# A minibinder against a bacterial CENP-V/GFA domain-containing protein

The binder covered a surface of strands and loops on its target, a bacterial CENP-V/GFA domain-containing protein. Methionines and phenylalanines made much of this surface hydrophobic, with charged residues and a cysteine-rich site alongside. The 72-residue binder met it with three helices and a C-terminal tail.

Target sequence: MKLSGSCCCGSVRFTIEGMPAMMGTCHCSRCRKLGATPFVFVSREQFELISGEADIQCLMPDAPFTYVRSFCRRCGTSLGEPLSAETSFPINAHCLDDDLIVRNAFHEFVSEKPAWYEICDGARQFPGHPEKS

Starting binder: NEFEKGLSEDELRFYRFLLEAGEQDLQRVVDHMKEKGKSQEEVDALLKRHSPEALRRRIRAIALRLMDPHFH

This is the structural model for those sequences.
């Protein structure tokens, strides 16, 4: 099983072997403003960048944050973290060109969700961090 | 297992939630492959790639990133 993904202009292309492990939706202001949500996690071994690496621009986060969000510099498509140093990393779910069968499992930082946005799936909702008690 | 023993009660609950969600996703993918007419050999290859041990390893890595207060 192999899924294909791309940016809007087609410069950045990638594949994912097997299934993504987890889809989630973050409502924090950075994820909303930068378009990095919903996301799917993939492992490094699943992910193959086919073309367009030179068009991937990383946005280094301000301390203390660690999510290195990237986008296609030609068309602005948010890509998630395709050049991550981590072994498991998020990819913008909207970049997948094949129908994703995995379903959104949760919403996080729902306390930061705009009032005009309505969550209509049945996924679990967390006001902030998903493990926060 | 050693990973679970290092988690707080809330962290363990979240990790187990993610693990269950991942198992449900795997079953959905398997069902979809069979509906599309994929061979049993193709289904078996996916299940081998996503063995219970592989799934736990992946969910561990994801949980650690999501539980990091500085991730987003």
């Amino acid at each position: 099983m192999k899924l294909s993904g791309s940016c809007c202009c087609g410069s950045v292309r990638f594949t994912i072997e097997g299934m993504p492990a987890m889809m989630g939706t973050c409502h924090c202001s950075r994820c909303r403003k930068l378009g990095a949500t919903p996301f799917v996690f993939v492992s490094r071994e699943q992910f193959e960048l086919i073309s367009g690496e030179a068009d991937i621009q990383c946005l280094m986060p301000d301390a203390p944050f660690t999510y290195v969000r990237s986008f296609c510099r030609r068309c602005g498509t948010s890509l998630g973290e395709p050049l991550s140093a981590e072994t498991s990393f998020p990819i913008n779910a909207h970049c997948l060109d094949d129908d994703l069968i995995v379903r959104n499992a949760f919403h996080e930082f729902v306390s930061e969700k705009p009032a005009w946005y309505e969550i209509c799936d049945g996924a679990r909702q967390f006001p902030g961090h998903p493990e926060k008690s | 297992n050693e990973f679970e023993k290092g988690l707080s009660e809330d962290e363990l609950r979240f990790y187990r939630f993610l693990l269950e969600a991942g198992e449900q996703d795997l079953q959905r993918v398997v069902d979809h492959m069979k509906e599309k007419g994929k061979s049993q050999e193709e289904v078996d290859a996916l299940l081998k790639r996503h063995s219970p041990e592989a799934l736990r390893r992946r969910i561990r890595a994801i949980a650690l990133r999501l539980m990091d207060p500085h991730f987003h």

All structures and outcomes here were computed, and none was confirmed by experiment. Each step made one or more swaps in the baseline, the best binder up to that point.

## 1. H70K

H70, in the binder's tail, lay against target P64 and hydrogen-bonded through its backbone to target T66. H70K was expected to leave the complex about as stable as before, and was not kept. Lysine preserved those contacts, probably because backbone bonds ask little of the side chain.

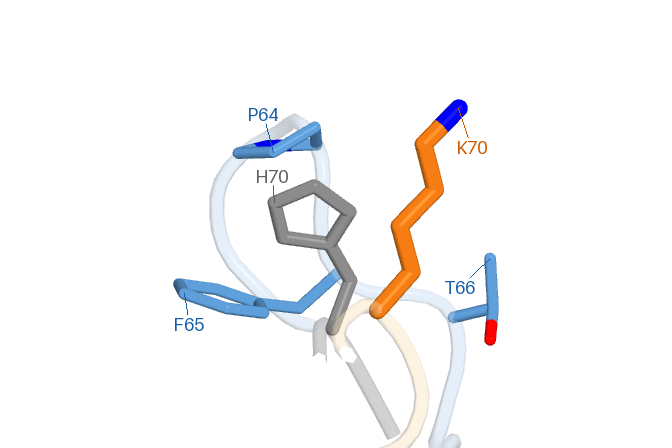
H70K beside target P64, F65 and T66, with the old side chain gray, the new one orange and target residues blue. The close-ups each come from a single predicted structure, whose polar contacts are dashed; a bond that most other predictions lack is treated as absent in the text.

## 2. H32Y

H32, in the binder's first helix, rested on target I101. Predicted affinity stayed flat with H32Y, and the baseline stood. Tyrosine touched the same isoleucine, suggesting that either ring covered it adequately.

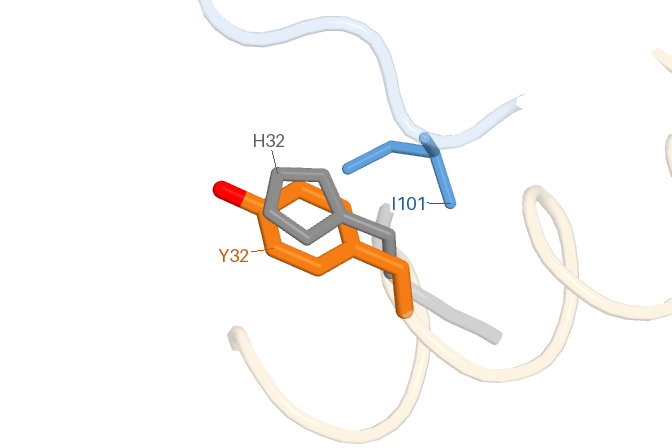
H32Y next to target I101.

## 3. P69Y and H70L

The backbone of binder P69 hydrogen-bonded to target H129, while binder H70 met target P64 and T66. With P69Y and H70L, the binder was predicted to hold about as tightly, so neither was kept. Tyrosine reached target H129, E131 and K132, hydrogen-bonding to the last two, and leucine retained the histidine's contacts. Binder F71 lost its backbone bond to target Y67, which may have offset the gains.

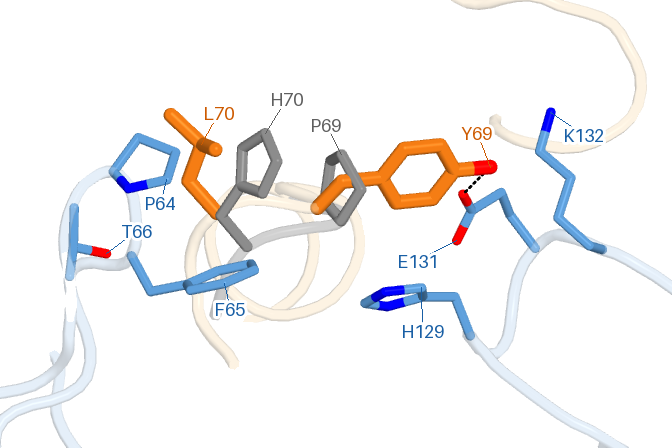
P69Y and H70L among target P64, T66, H129, E131 and K132.

## 4. D25L

D25, in the binder's first helix, touched target V102 and hydrogen-bonded to the backbone of target R103. Swapped into the baseline, D25L did not appreciably alter modelled binding and was dropped. Leucine stayed against V102 but could not form the hydrogen bond, which therefore seemed dispensable.

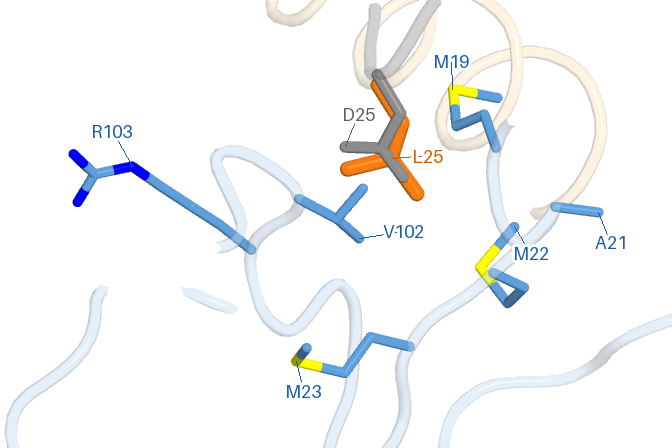
D25L near target M19, M22, V102 and R103.

## 5. D10H and R49G

Binder D10, in the first helix, grazed target E131, and binder R49, in the second, leaned on target E17. The D10H and R49G form was predicted to perform on a par with the baseline, which stayed. Histidine only brushed target E131 and S133, and glycine made no lasting contact. The arginine may have contributed little, or a new salt bridge from binder R57 to target E45 may have compensated.

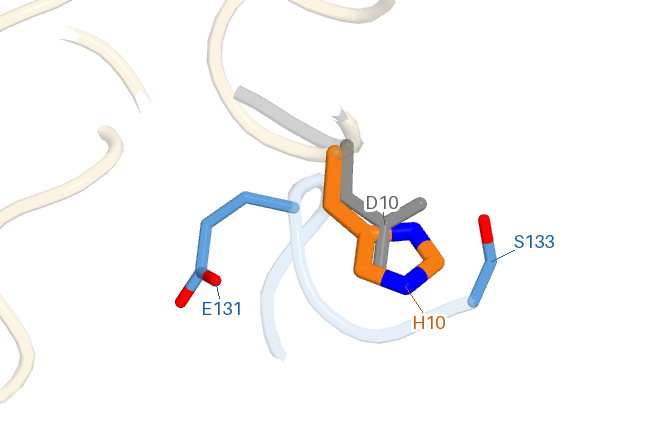
D10H near target E131 and S133.

## 6. H70I and H72R

Binder H70 met target P64 and T66. The binder's terminal H72 nestled among target C26, C28, C31, Y67 and F109 and hydrogen-bonded to target E108. H70I with H72R was expected to leave the strength of the complex unchanged, and was set aside. Isoleucine spread across target P64, F65 and T66. Arginine left the cysteines but formed a salt bridge with E108 and a hydrogen bond to target H129, plausibly an even trade.

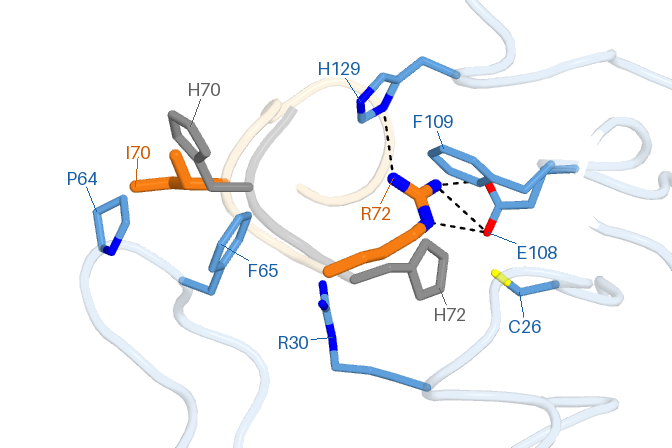
H70I and H72R with target P64, F65, E108, F109 and H129.

## 7. F14Y and H50D

F14, in the binder's first helix, sat against target F126 and P130. H50, in a binder loop, touched target M19 and hydrogen-bonded to its backbone. Computed affinity was level after F14Y and H50D, so neither carried forward. Tyrosine kept the ring's contacts, while aspartate scarcely reached target G18 and M19, suggesting that the histidine's hold was not essential.

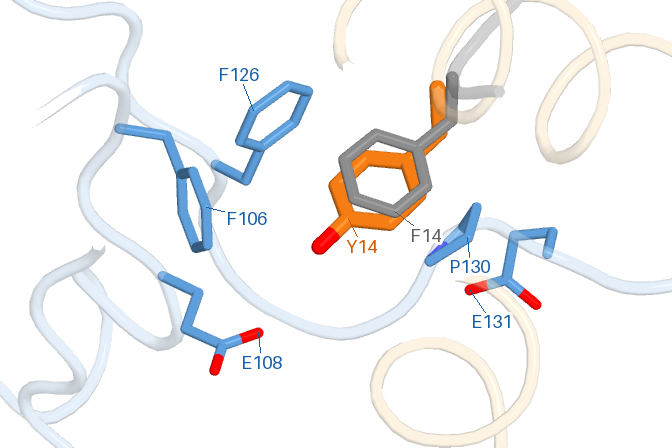
F14Y beside target F106, F126 and P130.

## 8. H72Q

Binder H72 occupied the target's cysteine-rich site and hydrogen-bonded to target E108. With H72Q, the modelled binder appeared to hold just as tightly, and histidine stayed. Glutamine touched target C28, F65 and F109 and lost the E108 bond. Its backbone still bonded to target R30 and R69, which may have mattered more than the ring.

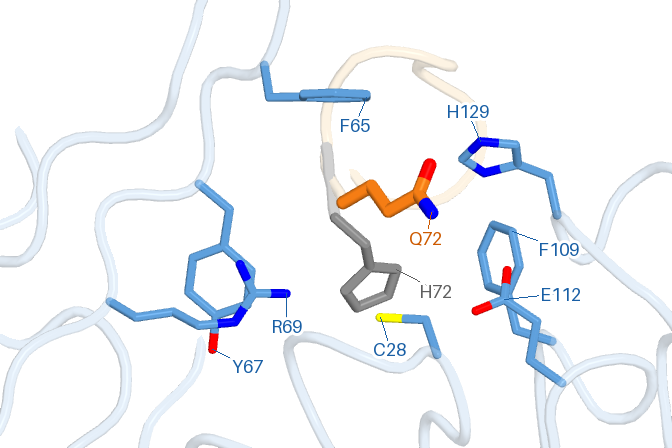
H72Q among target C28, F65, R69 and F109.

## 9. E11Q and R58H

E11, in the binder's first helix, contacted target E131, and R58, in its third, lay on target A21. Together, E11Q and R58H made no clear difference to predicted binding and were dropped. Glutamine kept its neighbour, while histidine added target V42 and S43 and a hydrogen bond to target S88. Binder H50 lost its hold on target M19, possibly cancelling any benefit.

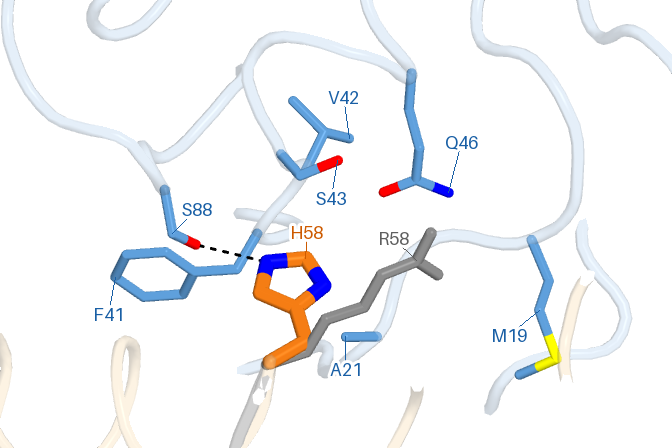
R58H near target A21, V42, S43 and S88.

## 10. M67R and F71V

Binder M67, in the third helix, touched target E131, and F71 in the tail fitted against target F41, Y67 and P90. The M67R and F71V form was computed to match the baseline and was not adopted. Arginine hydrogen-bonded to the backbone of target P130 and E131, and binder R13 gained a salt bridge to E131. Valine kept only the backbone bond to Y67, so polar gains may have masked a loss of hydrophobic contact.

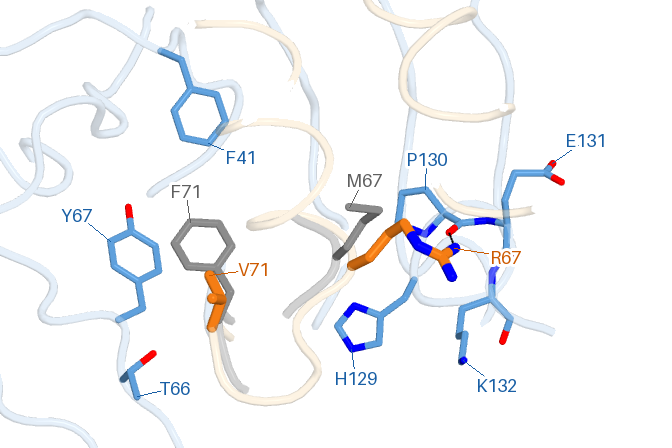
M67R and F71V with target F41, Y67, P130 and E131.

## 11. R49F and H50F

Binder R49 leaned on target E17, and binder H50 touched target M19 and bonded to its backbone. R49F with H50F was expected to strengthen the complex, and this design became the baseline.

F49 reached target E17, E45 and Q46, while F50 covered target G18 and M19 without the hydrogen bond. The rings probably buried more nonpolar surface, including the methionine and the carbon stems of the polar side chains. That would fit the lack of gain in the steps that put glycine or aspartate here. Neither phenylalanine was tried alone, so the credit belonged to the pair.

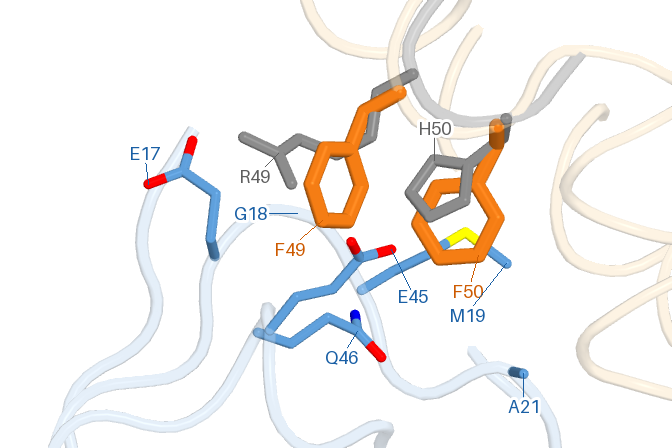
R49F and H50F beside target E17, G18, M19, E45 and Q46.

## 12. D10E

In the new baseline, binder D10 lay against target E131. Predicted affinity held steady with D10E, which was not kept. Glutamate only skimmed target E131 and K132, so a longer side chain of the same charge apparently offered nothing useful.

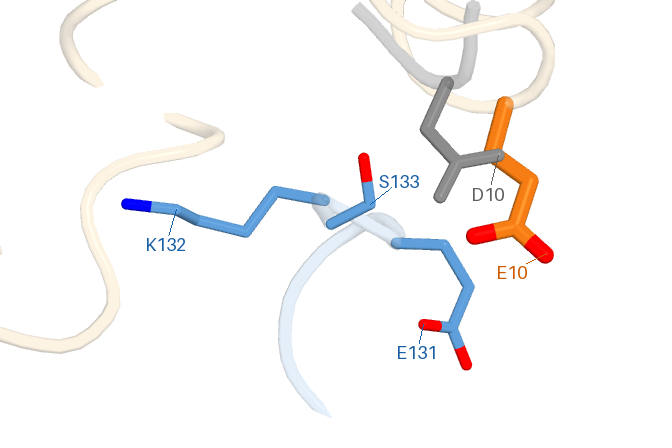
D10E near target E131, K132 and S133.

## 13. R58H and H70R

Binder R58 now formed a salt bridge with target E45, and binder H70 still met target P64 and T66. With R58H and H70R, binding was predicted to be about as tight, leaving the baseline in place. Histidine exchanged the salt bridge for contact with target A21, and arginine preserved the contacts at position 70. The bridge seemed replaceable, though the paired swaps could have hidden opposing effects.

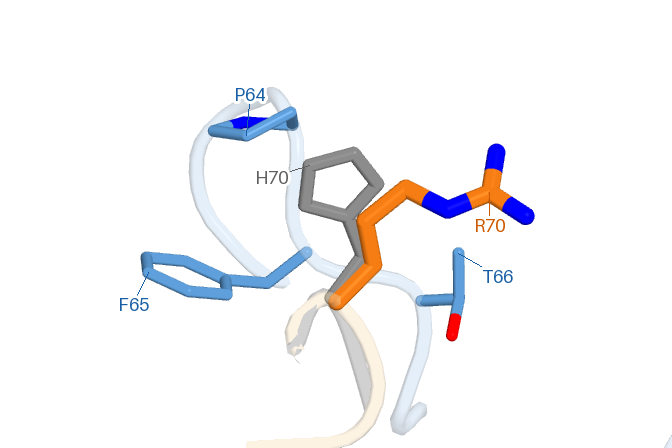
H70R beside target P64, F65 and T66.

## 14. I62M

I62, in the binder's third helix, pressed against target M22 and F41. Placed in the baseline, I62M left modelled binding much the same and was dropped. Methionine met the same residues, suggesting that this hydrophobic patch accepted a branched or an unbranched side chain.

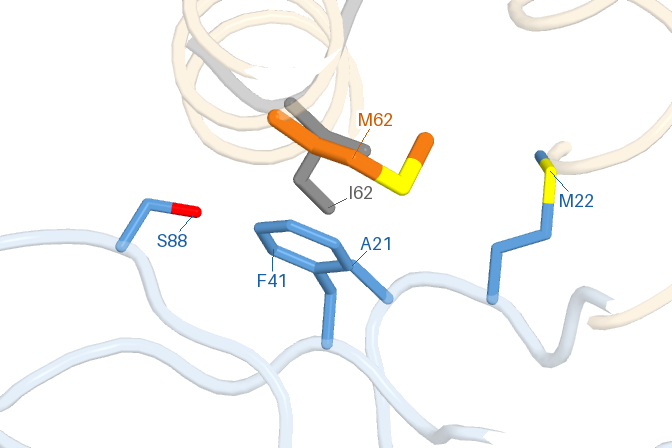
I62M beside target M22 and F41.

## 15. R28Q and R58Y

R28, in the binder's first helix, touched the like-charged target R103, while binder R58 paired with target E45. The R28Q and R58Y form performed level with the baseline in the prediction and was not retained. Glutamine removed the charge conflict but only grazed target I101. Tyrosine lay against target S43 and hydrogen-bonded to E45. Any relief from repulsion may have been balanced by the lost salt bridge and R103 contacts.

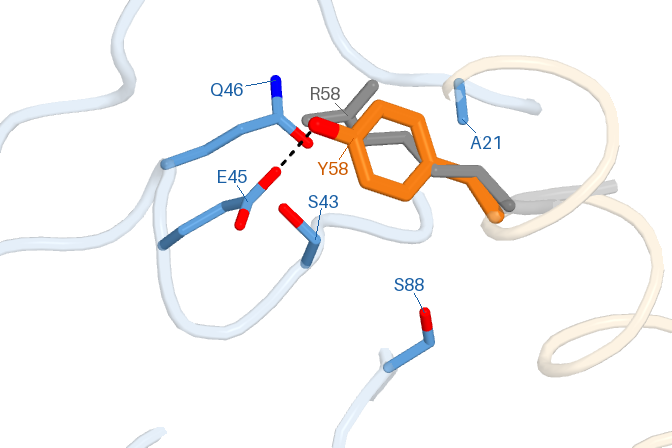
R58Y near target S43, E45 and Q46.

## 16. H70K

Binder H70 still rested on target P64 and bonded through its backbone to target T66, now in a design carrying F49 and F50. Here H70K was expected to strengthen the complex, and it joined the baseline.

Lysine made the same contacts as histidine. Elsewhere, binder F14 gained contact with target F106 and binder H72 with target F65, while other contacts disappeared. These shifts did not explain the gain. The same swap had been neutral in step 1, so its predicted benefit seemed to depend on the rest of the design.

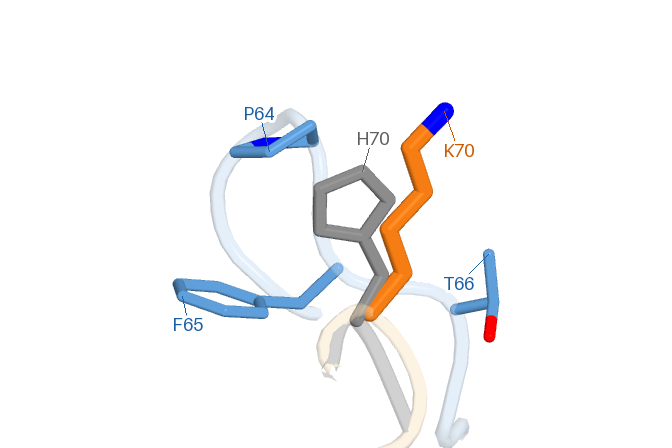
H70K with target P64, F65 and T66.

## The resulting design

The best design carried R49F, H50F and H70K. It was predicted to bind better than the starting binder, with a confidently modelled interface.

Final binder: NEFEKGLSEDELRFYRFLLEAGEQDLQRVVDHMKEKGKSQEEVDALLKFFSPEALRRRIRAIALRLMDPKFH

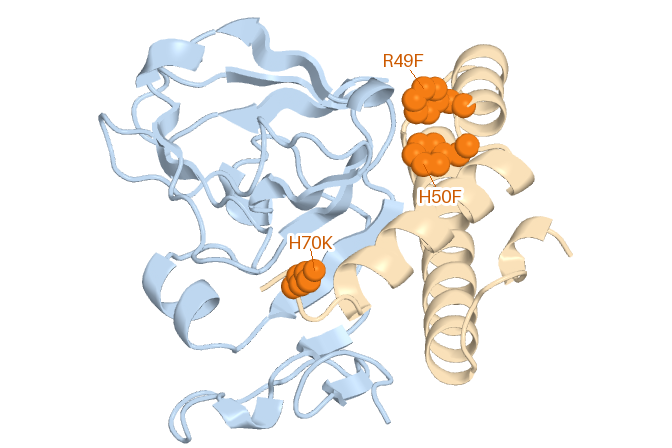
The final complex, with the target pale blue, the binder pale orange and the side chains from R49F, H50F and H70K as orange spheres.

## What the target wanted

The predictions favored a broad hydrophobic face. Binder F14, F17 and L18 gathered around target F106; binder I62, L66 and F71 around target F41; and binder L26 and V29 at target M19. Many of these were never swapped, so their importance was inferred from the structure. Tyrosine was tolerated at binder position 14 and methionine at 62.

The favored additions were phenylalanines at binder positions 49 and 50 together, against target E45, Q46 and M19, followed by lysine at 70 in that background. Every residue tried at 70 kept a backbone bond to target T66, and every one at 72 kept one to target R30, which argued for preserving the path of the tail.

No step was predicted to weaken binding clearly, so the things to avoid were unproductive swaps: similar side chains at binder positions 10, 32 and 62, and new polar bonds gained at the expense of existing contacts.